Q: The target is an anti-sigma factor antagonist from Pseudonocardiaceae: MMSRMSSAEFQSLSIEVGQGPSGPVLSVRGEVDTVTAPELQAGVEQAMPGSGRVLVVDLSGVTFLSSAGLSVLVQAHQRAGEAGCEVRIVTNASTARVFQLTGLTETLRLFDSADAAREA

The starting design is a 66-residue minibinder: SEEEIDAALRRGRASRRRILELIKRNIIRVIEELLAKRERTEEDEEVIDFLREAYQEIEEELEALA

Predicted structure:
Amino acid sequence: MMSRMSSAEFQSLSIEVGQGPSGPVLSVRGEVDTVTAPELQAGVEQAMPGSGRVLVVDLSGVTFLSSAGLSVLVQAHQRAGEAGCEVRIVTNASTARVFQLTGLTETLRLFDSADAAREA
Amino acid sequence: SEEEIDAALRRGRASRRRILELIKRNIIRVIEELLAKRERTEEDEEVIDFLREAYQEIEEELEALA
């Protein structure tokens, strides 16, 4: 084990993988910034399902979403399209505002709740 | 074939580049709108700071793709 695991005390991001009816659910909590965005990217890449399936990225527990996080999510959307699968993003009030202000509401598949993302 | 693989990789980079350029354009537009307001709230200033950081990070990504 590398001794540089001290980054845990600077990380404010946790990611848990679950399963929904159409595919995996990536539940994200905390802050997505330049330090933590690579963890989000790795989680998305690891969870990306096969053709015809859905990856739900649940940001309802995210308290801060930086530009690095936006880039990860847009790239996830693109890669899902190339793989023939779909990424659905669950927002809270804070992250929804970020998507709106950066002009991404028509680019990304955004949902107000996990139930809405699951049922879409 | 090797040519098909190379073309697919080139298309992937071009698609990512187009997406990043779209986000960058949106960021510039929003910043300009906020800076043009006669009265900016503290939330407006926080958004501007966020978008400036986003712009810089996107520039770095675009440079890496060049």

What is the site like?

A: It spans helical target residues within Ser67 to Glu82 and Arg97 to Thr102, plus loop residues such as Phe64, Gly103 and Leu104. All structures and binding effects here are computed, not measured. The starting design, our first incumbent, has no reliably predicted pose.

Q: True or false: p.Glu43Ile, in binder helix 3, would cost some binding.

A: Glu43 has no assignable contacts. True, predicted binding drops. The mutant also lacks a dependable pose, so contacts cannot explain why.

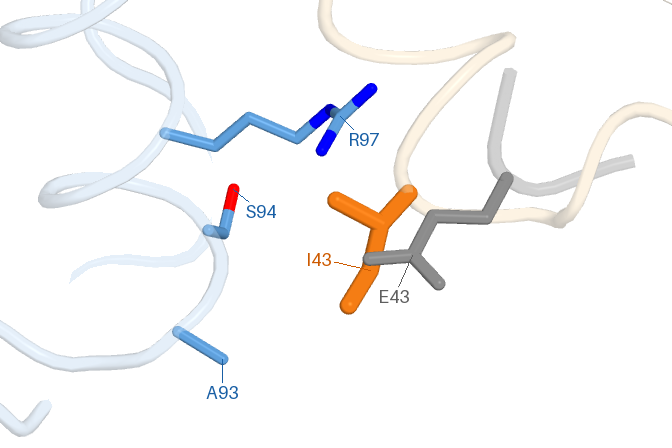
Close-up of p.Glu43Ile near target Ala93, Ser94 and Arg97, with the old binder laid onto the new pose, the old side chain gray, the new orange and target residues blue. Dashes in these pictures mark polar contacts in a single prediction; the discussion ignores those that don't recur across predictions.

Q: Say we put p.Leu22Phe into helix 2, where contacts are equally uncertain. Gain, loss, or no real change?

A: A predicted gain, making this the incumbent. A credible pose emerges, with Phe22 against target Leu104 and Thr107. The larger ring may cover this patch better.

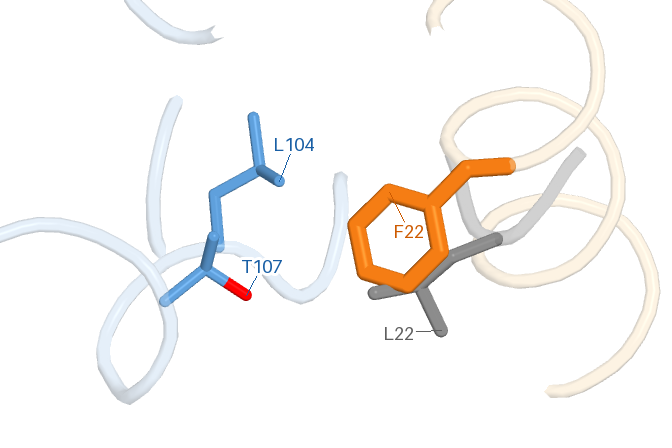
The p.Leu22Phe substitution beside target Leu104 and Thr107.

Q: In helix 3, Glu61 hydrogen-bonds to target Ser67 and touches Ala68. Is binding increased, decreased, or unchanged by p.Glu61His?

A: Decreased, in the prediction, and the pose becomes uncertain. Histidine may lack the reach or geometry to replace the carboxylate's bond.

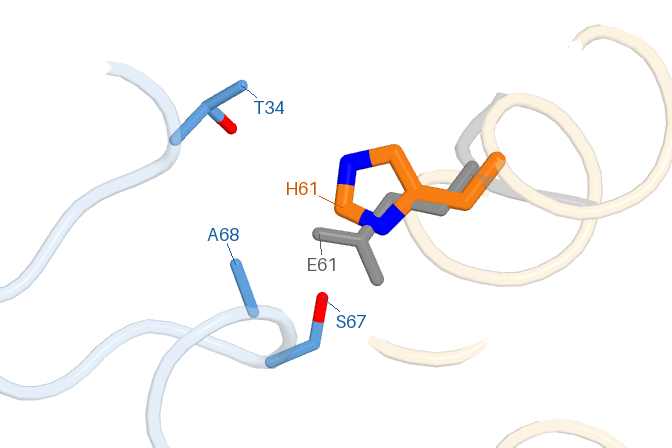
The p.Glu61His substitution with target Thr34, Ser67 and Ala68.

Q: Asn26, in helix 2, hydrogen-bonds to the target backbone at Thr102 and Gly103. Does p.Asn26Leu weaken the interaction?

A: Yes, the modelled interaction weakens greatly, leaving no reliable pose. Leucine's side chain cannot make those bonds, which probably explains it.

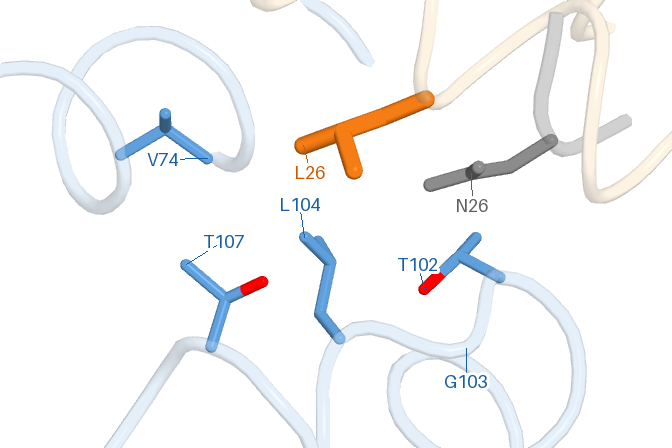
The p.Asn26Leu substitution near target Thr102, Gly103 and Leu104.

Q: Glu57, in helix 3, only grazes target Ser66 and Ser67. True or false: p.Glu57Arg would cost binding.

A: True, the predicted loss is large, and the placement becomes doubtful. Such faint contacts don't explain this, though reversed charge or added bulk might.

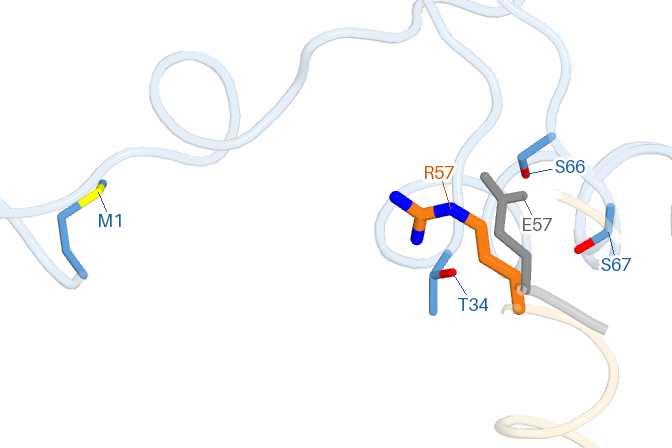
The p.Glu57Arg substitution near target Ser66 and Ser67.

Q: Ile19, in helix 2, rests on target Ser71, Val74 and Gln75. Suppose we make p.Ile19Leu: gain, loss, or no real change?

A: A computed loss, with no trustworthy pose. The two residues are the same size, so isoleucine's branching may matter to the fit.

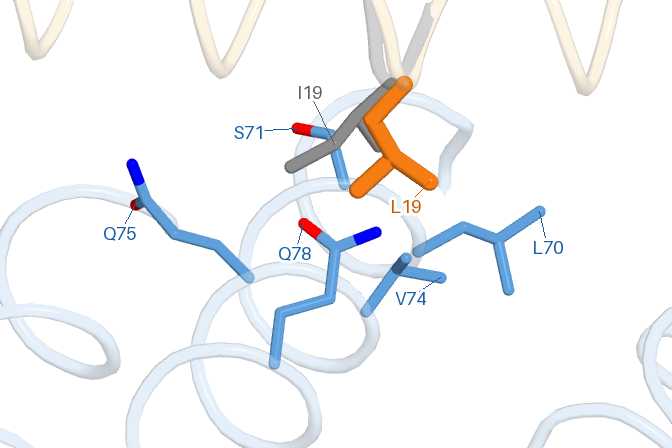
The p.Ile19Leu mutant laid onto the earlier pose, near target Ser71, Val74 and Gln75.

Q: Returning to Asn26 and its bonds to the target backbone, how would you classify p.Asn26Thr: binding increased, decreased, or unchanged?

A: Predicted binding is sharply decreased, and the pose is unresolved. Threonine is polar but shorter. Taken with leucine, this suggests the position needs both hydrogen bonding and reach.

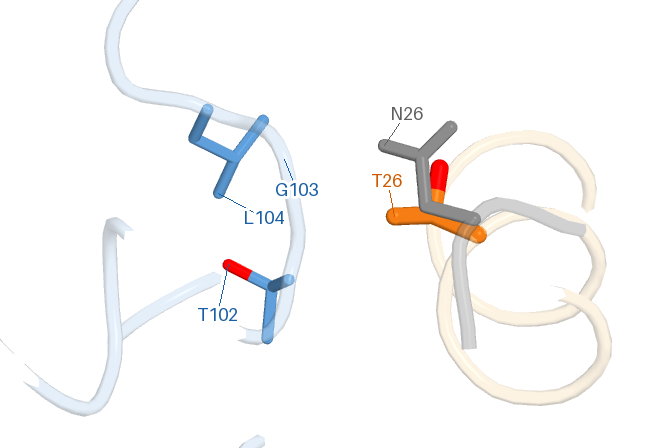
The p.Asn26Thr substitution with target Thr102, Gly103 and Leu104.

Q: Ile23, in helix 2, lies against target Leu70. Does p.Ile23Val weaken the interaction?

A: Yes, it is predicted to, and no firm pose remains. With one carbon fewer, valine may leave a gap in the hydrophobic contact.

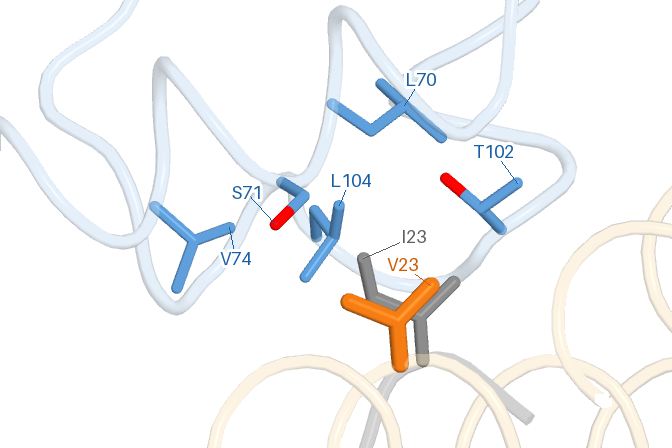
The p.Ile23Val substitution near target Leu70, Thr102 and Leu104.

Q: Arg16, in helix 2, hydrogen-bonds to target Gln41 and Ser71. True or false: p.Arg16Gln would cost binding.

A: False; expected binding is about the same, and the incumbent stays. Gln16 merely brushes Ser71, so arginine's bonds seem to contribute little overall.

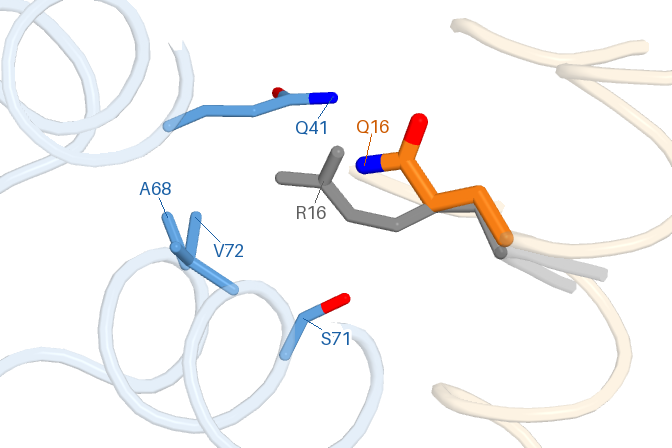
The p.Arg16Gln substitution with target Gln41 and Ser71.

Q: Phe50, in helix 3, contacts target Leu101. Say we introduce p.Phe50Tyr. Gain, loss, or no real change?

A: A large predicted gain, carried forward alongside Phe22. Tyr50 still contacts Leu101. Elsewhere, the backbone of binder Ala14 bonds to target Gln78, binder Ile23 and Asn26 meet target Thr102, and binder Leu20 leaves target Ser71. The new hydroxyl shows no bond here, so it may help by shifting how the binder sits.

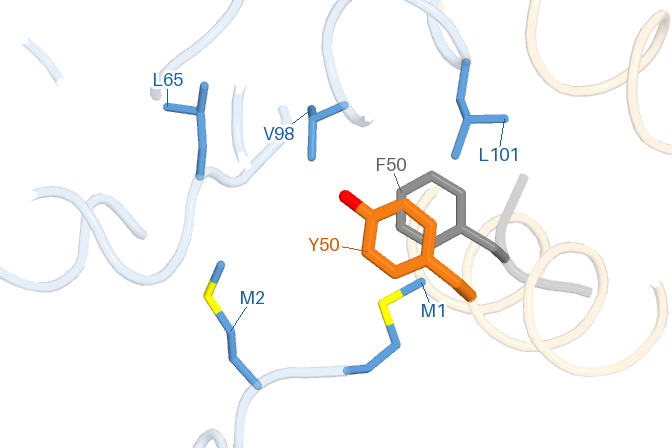
The p.Phe50Tyr substitution near target Met2, Leu65, Val98 and Leu101.

Q: Binder Phe22 now leans on target Leu104. Classify binding after p.Phe22Trp as increased, decreased, or unchanged.

A: Greatly decreased, by the prediction. Trp22 still touches Leu104, and binder Arg16 and Leu20 even gain contacts with target Ser71. The contacts don't explain the loss, though the bigger ring may fit poorly.

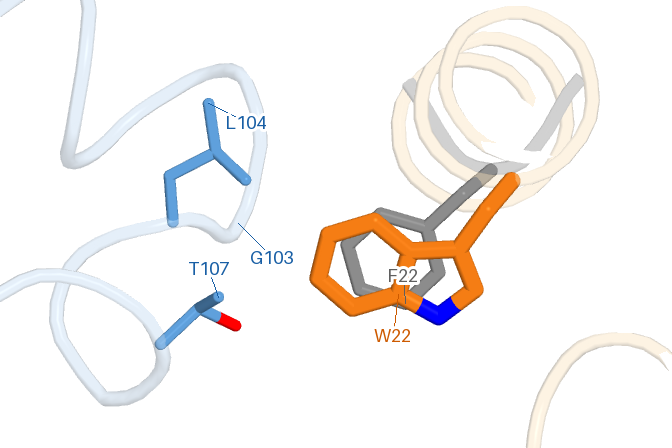
The p.Phe22Trp substitution beside target Gly103, Leu104 and Thr107.

Q: In this incumbent, Asn26 bonds to the backbone of target Thr102 and nestles against that residue and Gly103. Does p.Asn26Leu weaken the interaction here?

A: Yes, modelled binding again falls steeply, with no dependable pose. The improved interface apparently still needs that polar link.

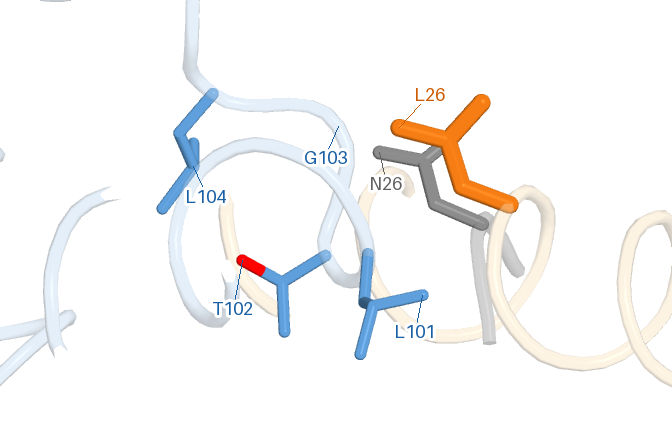
The p.Asn26Leu mutant laid onto the earlier pose, near target Thr102 and Gly103.

Q: Leu51, in helix 3, touches target Leu101. True or false: p.Leu51Phe would cost binding.

A: False; predicted binding is roughly retained, and the incumbent keeps leucine. Phe51 reaches target Thr102 as well as Leu101. Other contacts appear, such as binder Val30 with Leu101, while some vanish, such as binder Ile27 with Thr102. These changes may cancel out.

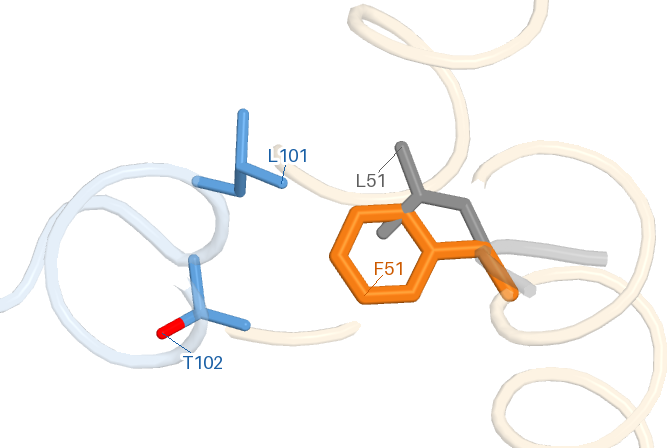
The p.Leu51Phe substitution with target Leu101 and Thr102.

Q: Ala54, in helix 3, makes no consistent target contact. Suppose we introduce p.Ala54Met: gain, loss, or no real change?

A: A large computed gain, and this mutant becomes the incumbent. Met54 reaches target Ser66, Ser67, Leu70 and Thr102, while binder Phe22 and Tyr50 pick up target Gly103 and Phe64, respectively. The long, flexible side chain probably fills space that alanine leaves empty.

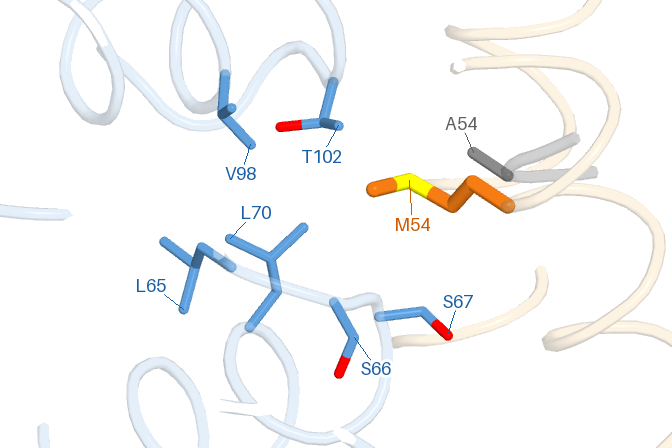
The p.Ala54Met substitution near target Ser66, Ser67, Leu70 and Thr102.

Q: Binder Ile19 now sits against target Ser71 and Val74. Is binding increased, decreased, or unchanged with p.Ile19Met?

A: Strongly decreased, as modelled. Met19 keeps both contacts, but binder Ala14, Asn26 and Glu61 lose their hydrogen bonds to the target. The longer side chain may nudge the binder out of alignment.

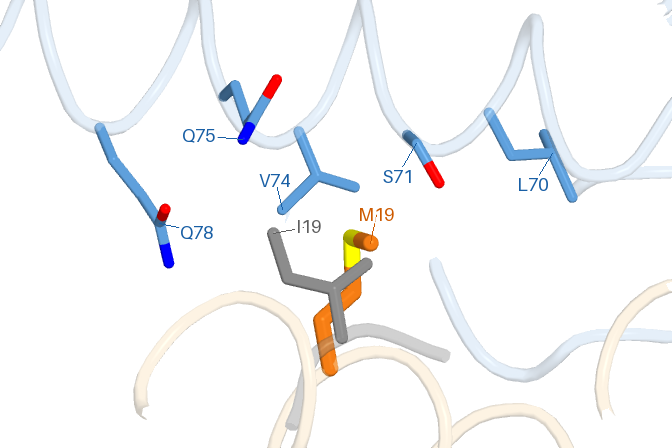
The p.Ile19Met substitution beside target Ser71 and Val74.

Q: Starting from the same isoleucine contacts, does p.Ile19Tyr weaken the interaction?

A: Yes, the predicted weakening is large. Tyr19 keeps those contacts and bonds to target Gln75, and binder Ser15 bonds to target Gln78. However, binder Ala14 and Asn26 lose their bonds, and Glu61 leaves target Ala68. With leucine and methionine also faring worse, isoleucine's shape seems to matter more than extra contacts.

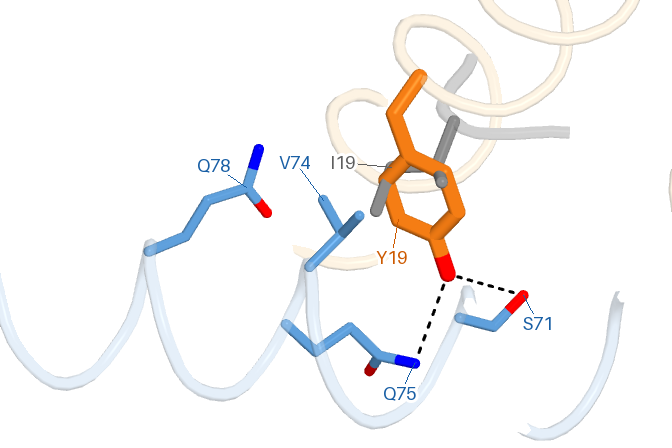
The p.Ile19Tyr substitution with target Ser71, Val74, Gln75 and Gln78.

Q: Which design is best overall?

A: The one carrying p.Leu22Phe + p.Phe50Tyr + p.Ala54Met, which has a confidently modelled interface and far better predicted binding than the start: SEEEIDAALRRGRASRRRILEFIKRNIIRVIEELLAKRERTEEDEEVIDYLREMYQEIEEELEALA

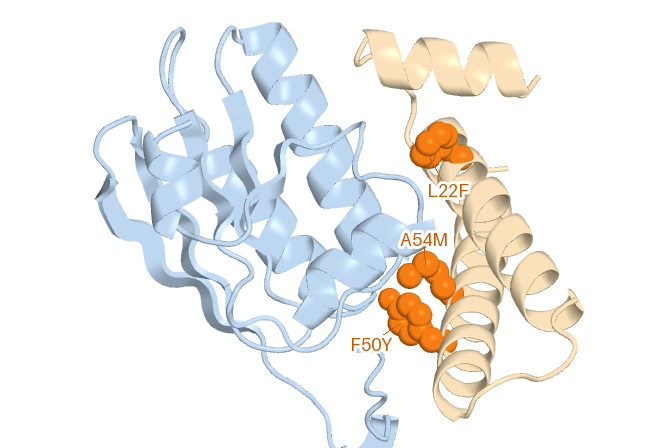
The whole final complex, with the target pale blue, the binder pale orange and the side chains of p.Leu22Phe + p.Phe50Tyr + p.Ala54Met as orange spheres.

Q: What does this target want from a binder?

A: The predictions favor closely fitted, largely hydrophobic side chains on two binder helices. Helix 2 places branched Ile19 on target Ser71 and Val74, aromatic Phe22 on Gly103 and Leu104, and Ile23 on Leu70, Thr102 and Leu104. Helix 3 covers target Leu101 with Val47 and Leu51, and extends Met54 toward target Leu70 and Thr102. In the final model, binder Tyr50 lies against target Met2, Phe64 and Val98 and bonds to the Leu65 backbone, which suits a ring bearing a hydroxyl.

They also favor keeping the binder's polar links: the Asn26 amide to the backbone of target Thr102, and the Glu61 carboxylate to target Ser67. Binder positions 16 and 51 each tolerate the one alternative tried. The predictions argue against reshaping Ile19, shortening Ile23, enlarging Phe22 to tryptophan, putting arginine at 57 or histidine at 61, and trading Asn26 for leucine or threonine.